# Editing a nanobody against a Bacillota protein

The target is a large polyvalent protein associated domain-containing protein from Bacillota, possibly just one domain of it.

Target sequence: MKSTIVQSNSFEANRFKTISDFKDCMRWHGEVEFEWNGKNYSITHPDKISISEANKQETEKLCSTADEALEYKVGDDRLRDVITQVTVWSRTI

Starting nanobody, numbered sequentially rather than by an antibody scheme: QVQLVESGGGLVQPGGSLRLSCVDSRSSVSGNLYNWYRQAPGKERELVAALGSFGGANYADSVKGRFTISRDNAKNTVYLQMRDLKPEDTAVYYCNLIDFSSSSENPWGQGTQVTVSS

A model of the two together, with the target as the first chain:
Amino acid sequence: MKSTIVQSNSFEANRFKTISDFKDCMRWHGEVEFEWNGKNYSITHPDKISISEANKQETEKLCSTADEALEYKVGDDRLRDVITQVTVWSRTI
Amino acid sequence: QVQLVESGGGLVQPGGSLRLSCVDSRSSVSGNLYNWYRQAPGKERELVAALGSFGGANYADSVKGRFTISRDNAKNTVYLQMRDLKPEDTAVYYCNLIDFSSSSENPWGQGTQVTVSS
Repeated sequence: MKSTIVQSNSFEANRFKTISDFKDCMRWHGEVEFEWNGKNYSITHPDKISISEANKQETEKLCSTADEALEYKVGDDRLRDVITQVTVWSRTI
Repeated sequence: QVQLVESGGGLVQPGGSLRLSCVDSRSSVSGNLYNWYRQAPGKERELVAALGSFGGANYADSVKGRFTISRDNAKNTVYLQMRDLKPEDTAVYYCNLIDFSSSSENPWGQGTQVTVSS
């Protein structure tokens, strides 16, 4: 994938519809900014998948796989259980 | 401490255009996620548009195709270009930012009033 600009212009169109959609995004090193329950999170790909809560660098977790990333806690919830419901502010893929 | 100042609101006829500005008091708007929200009287604040830190833009369905969010890094300014305005767009518009590399919270500004009336 060669573009850093998300082609979708709708929050609903950018929502992950399935866990598989999220895993595909991670496979292609998609960067994601999302919100759940009033808190904001970022996913990037330095060497591994990096997930952290906005404004809280100490919450960064480096994950080798999308399945590990899906275990990340967003508040009281596992990302796996809510990833299809989060508000995706933006994503590159 | 980040301070965001909104401006550019006003009275406009249906079908008209306005460009709102949001000036970030820091030296750079690059690398931040910026949002525009609006709040009409008696309603909850609602998300209108977001400009991601990697440059992607997303919109609420009610404004998609009419509003454009952008940034000018040289002026430390984020814009909301509004076209084909409708009476239901009447609200106070607020900008907000999310800085993924900082733990600072940003207060809400006073906003800028947009009134769409014939």

Every structure here, and every gain, loss or tie in binding, is a computed estimate rather than a measurement.

## The loops around target Glu33 and Asn55

Step 1 makes the edits L33R, S53Y and S101F, and the resulting sequence is predicted to bind more tightly than the start. In CDR1, Leu33 lies against target Glu33 and Trp89. Arg33 keeps both contacts and adds a salt bridge to that glutamate and a hydrogen bond to target Asn40. Arginine plausibly suits this spot because it combines a nonpolar stem with a positive tip.

In CDR2, Tyr53 trades serine's side-chain hydrogen bond to target Glu33 for packing, and its backbone gains a bond to target Ser90. In CDR3, Phe101 remains peripheral, like the serine it replaces. The whole nanobody also shifts, so no single edit can take the credit. All three carry forward as the running best.

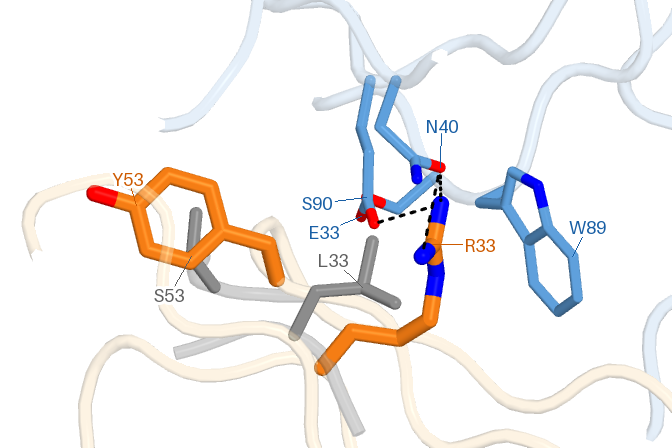
L33R and S53Y with target Glu33, Asn40, Trp89 and Ser90, showing old side chains in gray, new ones in orange and target residues in blue. These views use one predicted model apiece and draw its polar contacts as dashes; only those that persist from model to model count as bonds in the text.

Step 2, D99S, is expected to weaken the complex greatly. Asp99 in CDR3 hydrogen-bonds to target Asn55 through its backbone, and the serine variant cannot be placed reliably on the target. Serine has the same backbone atoms, so this contact does not explain the loss. Asp99 stays.

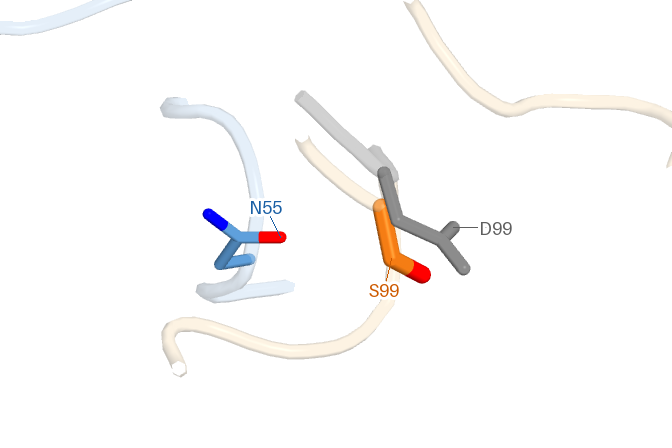
D99S beside target Asn55.

In step 3, G52S with F54L makes for a much better predicted binder. Gly52 in CDR2 only grazes the target, whereas Ser52 supplies a hydroxyl that hydrogen-bonds to target Glu33. Phe54 spreads across target Glu31, Val32, Glu33, Thr44 and Thr92, while the smaller Leu54 settles against Glu31, Val32 and Ser90.

Nearby, binder Tyr53 loses its backbone bond to target Glu33 but gains a hydrogen bond to Ser42. Binder Gly56 now bonds to target Ser90, and binder Asn58 meets target Trp89. The added hydroxyl and reduced bulk may together seat CDR2 better along the target's strands, although their effects cannot be separated. Both edits join the running best.

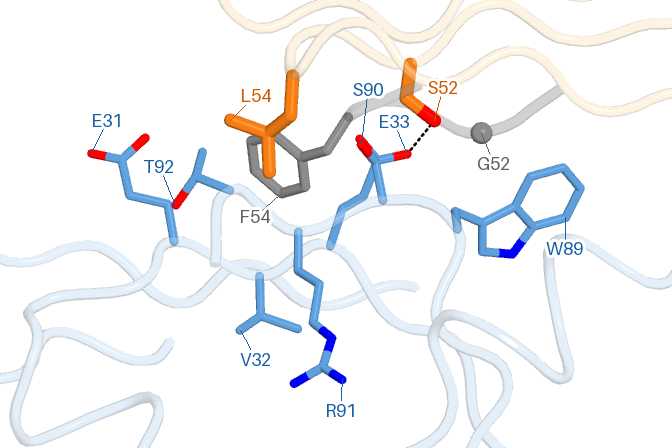
G52S and F54L with target Glu31 to Glu33 and Trp89 to Thr92.

Step 4 compares the Y53N and F101V variant with the running best, and its predicted binding is judged far worse. Tyr53 rests on target Glu33 and hydrogen-bonds to Ser42, whereas Asn53 offers only a backbone bond to the glutamate. Phe101, which by now leans on target Ser42, becomes a valine that merely brushes target Gln57. Removing both rings probably leaves this strand surface poorly covered, and neither edit is kept.

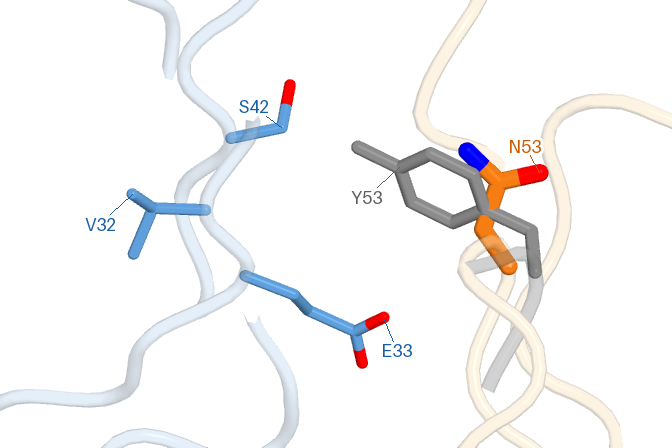
Y53N with target Val32, Glu33 and Ser42.

## CDR3 at target Asn55 and CDR2 at target Trp89

In step 5, the sequence containing D99Y and F100Y is predicted to bind far more loosely. Tyr99 retains the backbone pairing with target Asn55. Tyr100 covers the same target patch as Phe100 (Glu33, Asn40, Tyr41, Ser42 and Ala54) and adds a hydrogen bond to the glutamate. However, binder positions 100, 103 and 104 all lose backbone bonds to target Asn55. A new hydrogen bond seemingly cannot pay for a disturbed loop, whichever edit disturbs it. The pair is dropped.

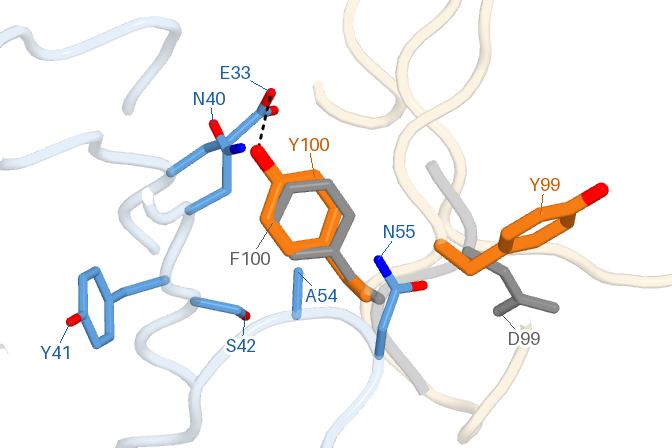
D99Y and F100Y with target Glu33, Asn40, Tyr41, Ser42, Ala54 and Asn55.

Step 6 combines A50Y, L54S and N58I, which are expected to weaken the complex severely. In the running best, Ala50 touches target Trp89 and Leu54 lies on the strands around target Val32. Asn58 contacts target Phe11 and Trp89, and hydrogen-bonds to Ser10 and the Trp89 backbone. The variant yields no dependable model. Tyrosine may crowd the tryptophan, serine gives up nonpolar surface, and isoleucine's side chain cannot hydrogen-bond, so any of them could contribute. None is retained.

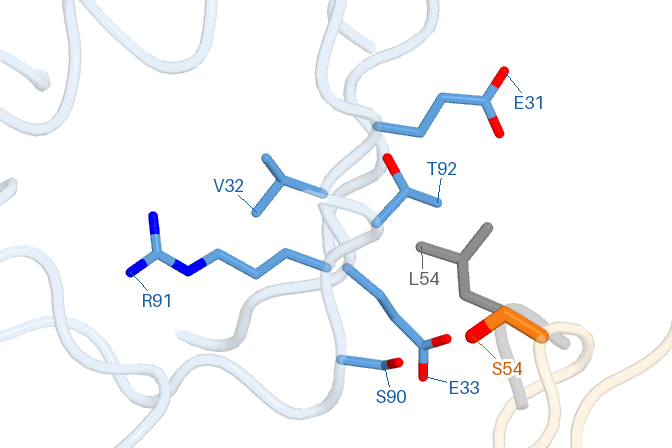
L54S, overlaid on the earlier design's pose, with target Glu31 to Glu33 and Ser90 to Thr92.

In step 7, D99N with F100H makes for a far worse predicted binder. Both original residues pair their backbones with that of target Asn55, and Phe100 covers the patch around target Tyr41. Histidine is smaller and more polar and may fill that space poorly, but the variant's placement is too uncertain to show this. The running best stands.

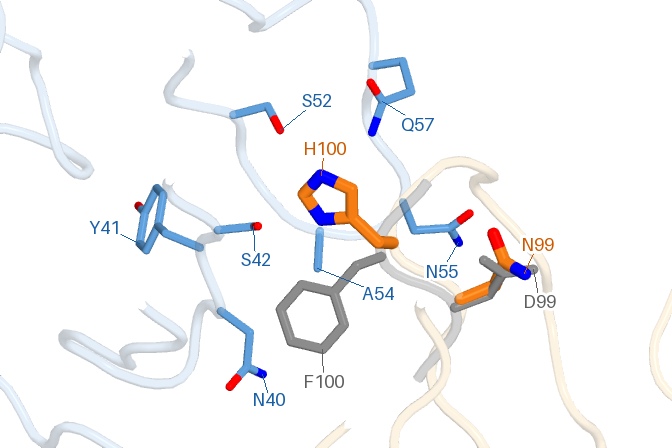
D99N and F100H, overlaid on the earlier design's pose, with target residues including Asn40, Tyr41, Ser42 and Asn55.

Step 8 weighs S103E against the running best, and its computed binding is far worse. Ser103 in CDR3 makes a backbone hydrogen bond to target Asn55, and no trustworthy arrangement emerges with glutamate. The longer, negative side chain may be unwelcome beside this target loop, though the backbone contact alone does not show why. The edit is discarded.

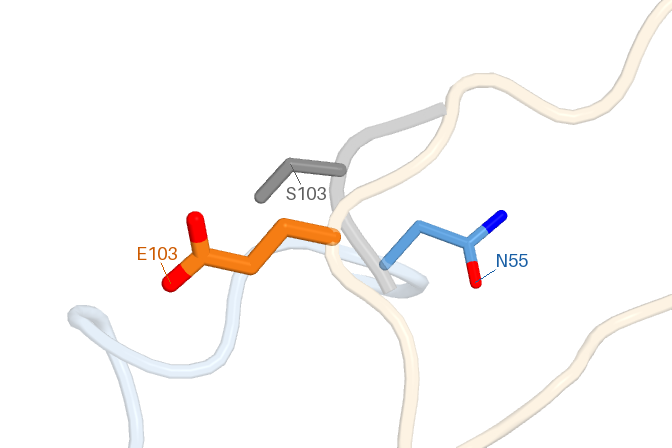
S103E beside target Asn55.

In step 9, the sequence containing N58G and I98V is modelled as binding much more loosely, with no well-defined position on the target. Glycine removes the side chain that links binder Asn58 to target Ser10, Phe11 and Trp89. Ile98 in CDR3 only skims target Asn40 and Ala54, which makes N58G the likelier cause without isolating it. Neither edit carries forward.

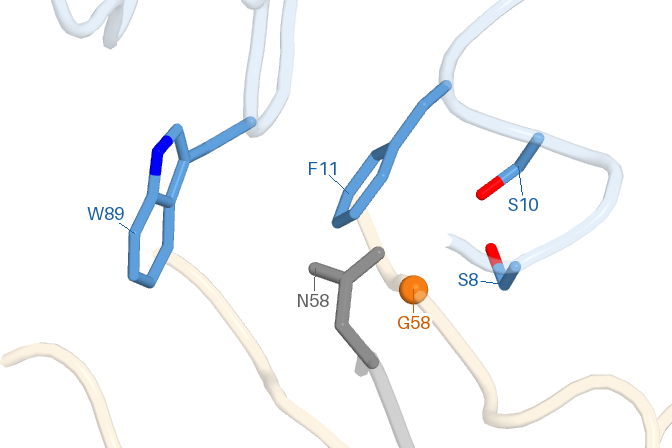
N58G with target Ser8, Ser10, Phe11 and Trp89.

## CDR1 and its neighbouring loops

Step 10, R33N, is expected to weaken the complex sharply, and the variant cannot be docked with confidence. Asparagine is neutral, so it cannot reproduce the salt bridge from binder Arg33 to target Glu33. It is probably also too short to reach target Asn40 while lying against Trp89. Because this edit comes alone, it shows directly that the predictions prefer arginine, which stays.

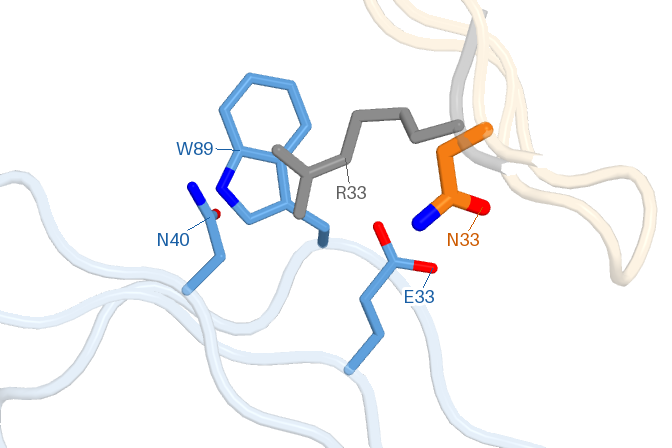
R33N, overlaid on the earlier design's pose, with target Glu33, Asn40 and Trp89.

In step 11, R33K with Y53V makes for a much worse predicted binder, again without a reliable structure. Lysine keeps the positive charge but lacks arginine's branched tip, which can engage target Glu33 and Asn40 together. Valine has neither tyrosine's ring to rest on target Glu33 nor its hydroxyl for Ser42. Either loss could matter, and both edits are set aside.

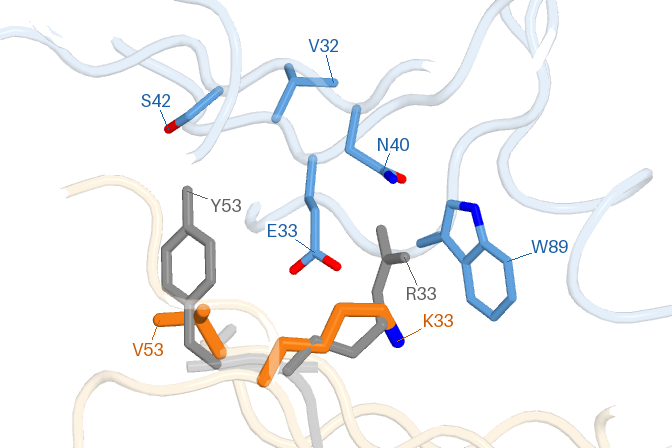
R33K and Y53V, overlaid on the earlier design's pose, with target Val32, Glu33, Asn40, Ser42 and Trp89.

Step 12 sets the D99N and S103R variant against the running best, and its predicted binding is judged about equivalent. Asn99 preserves the backbone pairing with target Asn55. Arg103 exchanges serine's backbone bond to that residue for a salt bridge to target Glu58, perhaps an even trade. This nearby acid could also explain the poor result with glutamate in step 8. Since Asn99 is tolerated here, suspicion in step 7 falls more on F100H. The running best is unchanged.

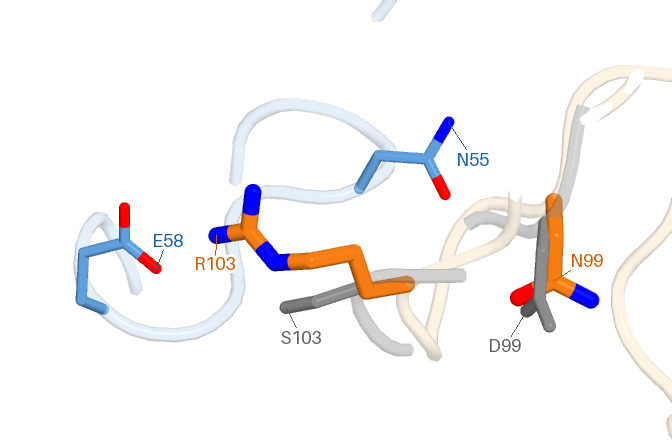
D99N and S103R with target Asn55 and Glu58.

In step 13, the sequence containing R33K and G56S is predicted to bind far more loosely, and its contacts cannot be established. Lysine again replaces the arginine that spans target Glu33 and Asn40. Gly56 in CDR2 bonds through its backbone to target Ser90, possibly in a conformation that serine adopts less readily. Both lysine variants fare badly, which suggests that charge alone is insufficient, although each includes another edit. The pair is rejected.

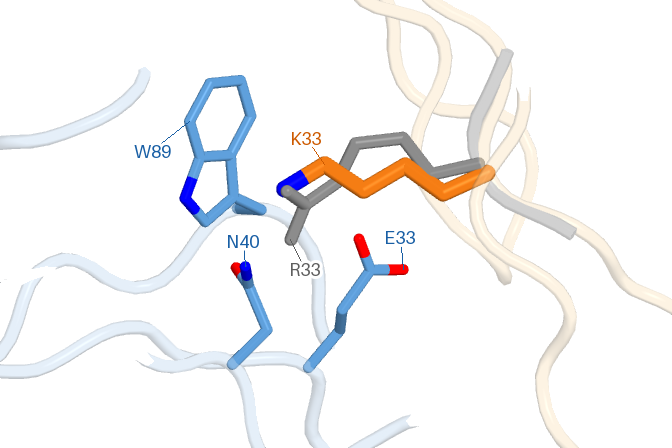
R33K, overlaid on the earlier design's pose, with target Glu33, Asn40 and Trp89.

## The surfaces around target Phe11, Trp89 and Asn55

Step 14 introduces A50G, L54I and N58D, which are expected to weaken the complex greatly. No convincing bound structure results. Glycine removes the methyl group facing target Trp89, and isoleucine changes the branching of the side chain next to target Val32. Aspartate lacks the amide with which binder Asn58 presumably donates a hydrogen bond to the backbone of target Trp89. Each edit looks conservative, yet each alters a contact, and none is adopted.

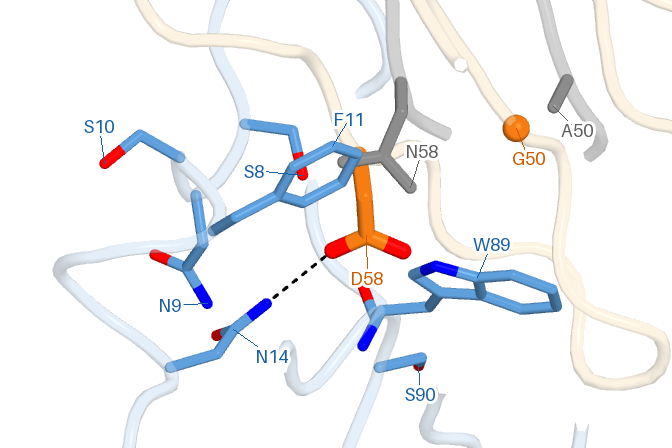
A50G and N58D with target residues including Ser10, Phe11, Asn14 and Trp89.

In step 15, N58G, S103I and S104D make for a far worse predicted binder, whose orientation is unresolved. The Asn58 side chain facing target Ser10, Phe11 and Trp89 is removed again. Binder Ser103 and Ser104 both make backbone bonds to target Asn55, which added bulk or charge might disrupt. Every variant lacking Asn58 fares badly, but none changes it alone. The running best stays.

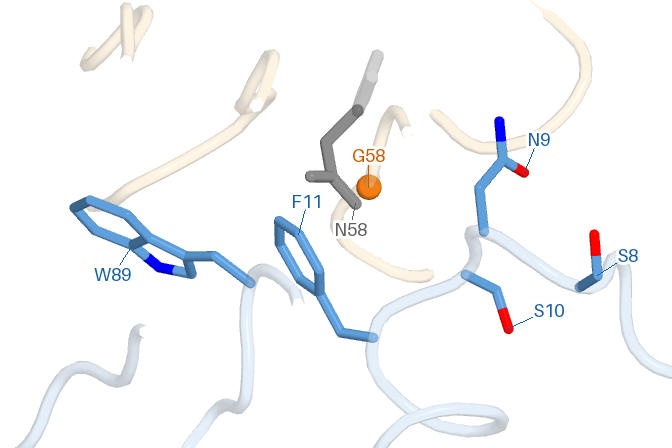
N58G with target Ser8 to Phe11 and Trp89.

Step 16 compares the D99A variant with the running best, and its predicted binding is judged better. Ala99 pairs its backbone with that of target Asn55, just as Asp99 does. The gains appear elsewhere: binder Tyr53 recovers its backbone bond to target Glu33, and binder Phe101 reaches target Thr44. Removing the charge is not a sufficient explanation, because serine also removes it and fares far worse. Alanine may subtly favor a better loop shape, but the contacts leave the cause open. D99A is kept.

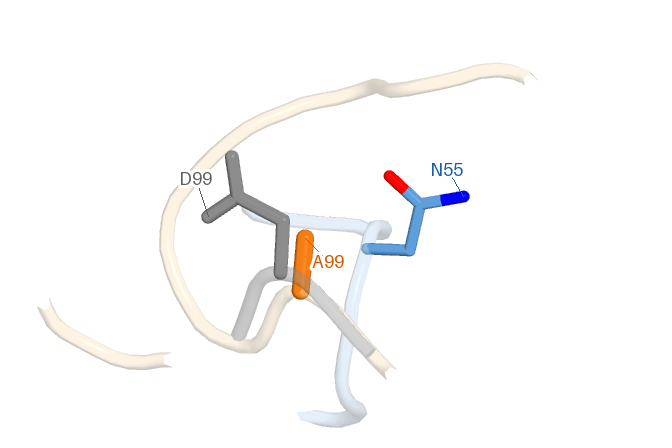
D99A beside target Asn55.

## The whole interface

The overall best design comes from step 16 and carries L33R, G52S, S53Y, F54L, D99A and S101F. It is predicted to bind far better than the start, with moderate confidence in the modelled interface.

Final sequence: QVQLVESGGGLVQPGGSLRLSCVDSRSSVSGNRYNWYRQAPGKERELVAALSYLGGANYADSVKGRFTISRDNAKNTVYLQMRDLKPEDTAVYYCNLIAFFSSSENPWGQGTQVTVSS

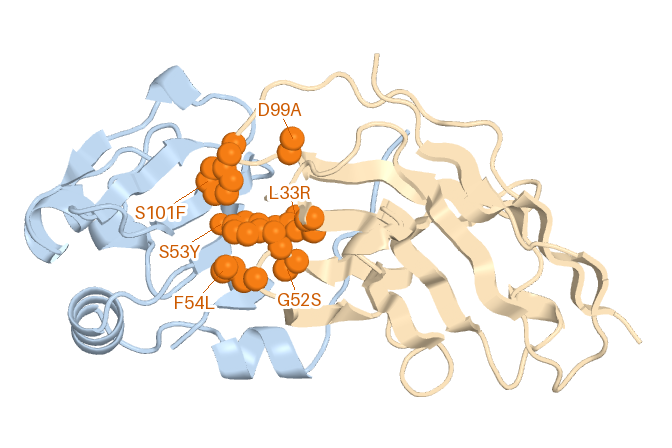
The final complex, with the target in pale blue, the binder in pale orange and side chains that differ from the start as orange spheres.

The predictions favor a binder that surrounds target Glu33. Arginine at binder position 33 supplies the salt bridge while also reaching target Asn40 and Trp89. A small hydroxyl side chain at 52 and aromatic rings at 53 and 100 complete this group. Around it, the favored binder has leucine at 54 and phenylalanine at 101 against the target's strands, alanine at 50 on target Trp89, and an amide at 58 bridging target Ser10 and Trp89. Most of these preferences rest on combined edits, so they are less certain than those at 33 and 99.

The predictions also favor preserving backbone hydrogen bonds, from binder Gly56 to target Ser90 and from CDR3 to target Asn55, with alanine the best residue tried at 99. Single edits argue against asparagine at binder position 33, serine at 99 and glutamate at 103. Combined edits caution against lysine at 33, removing the rings at 53 and 101, making Phe100 more polar, or replacing Asn58.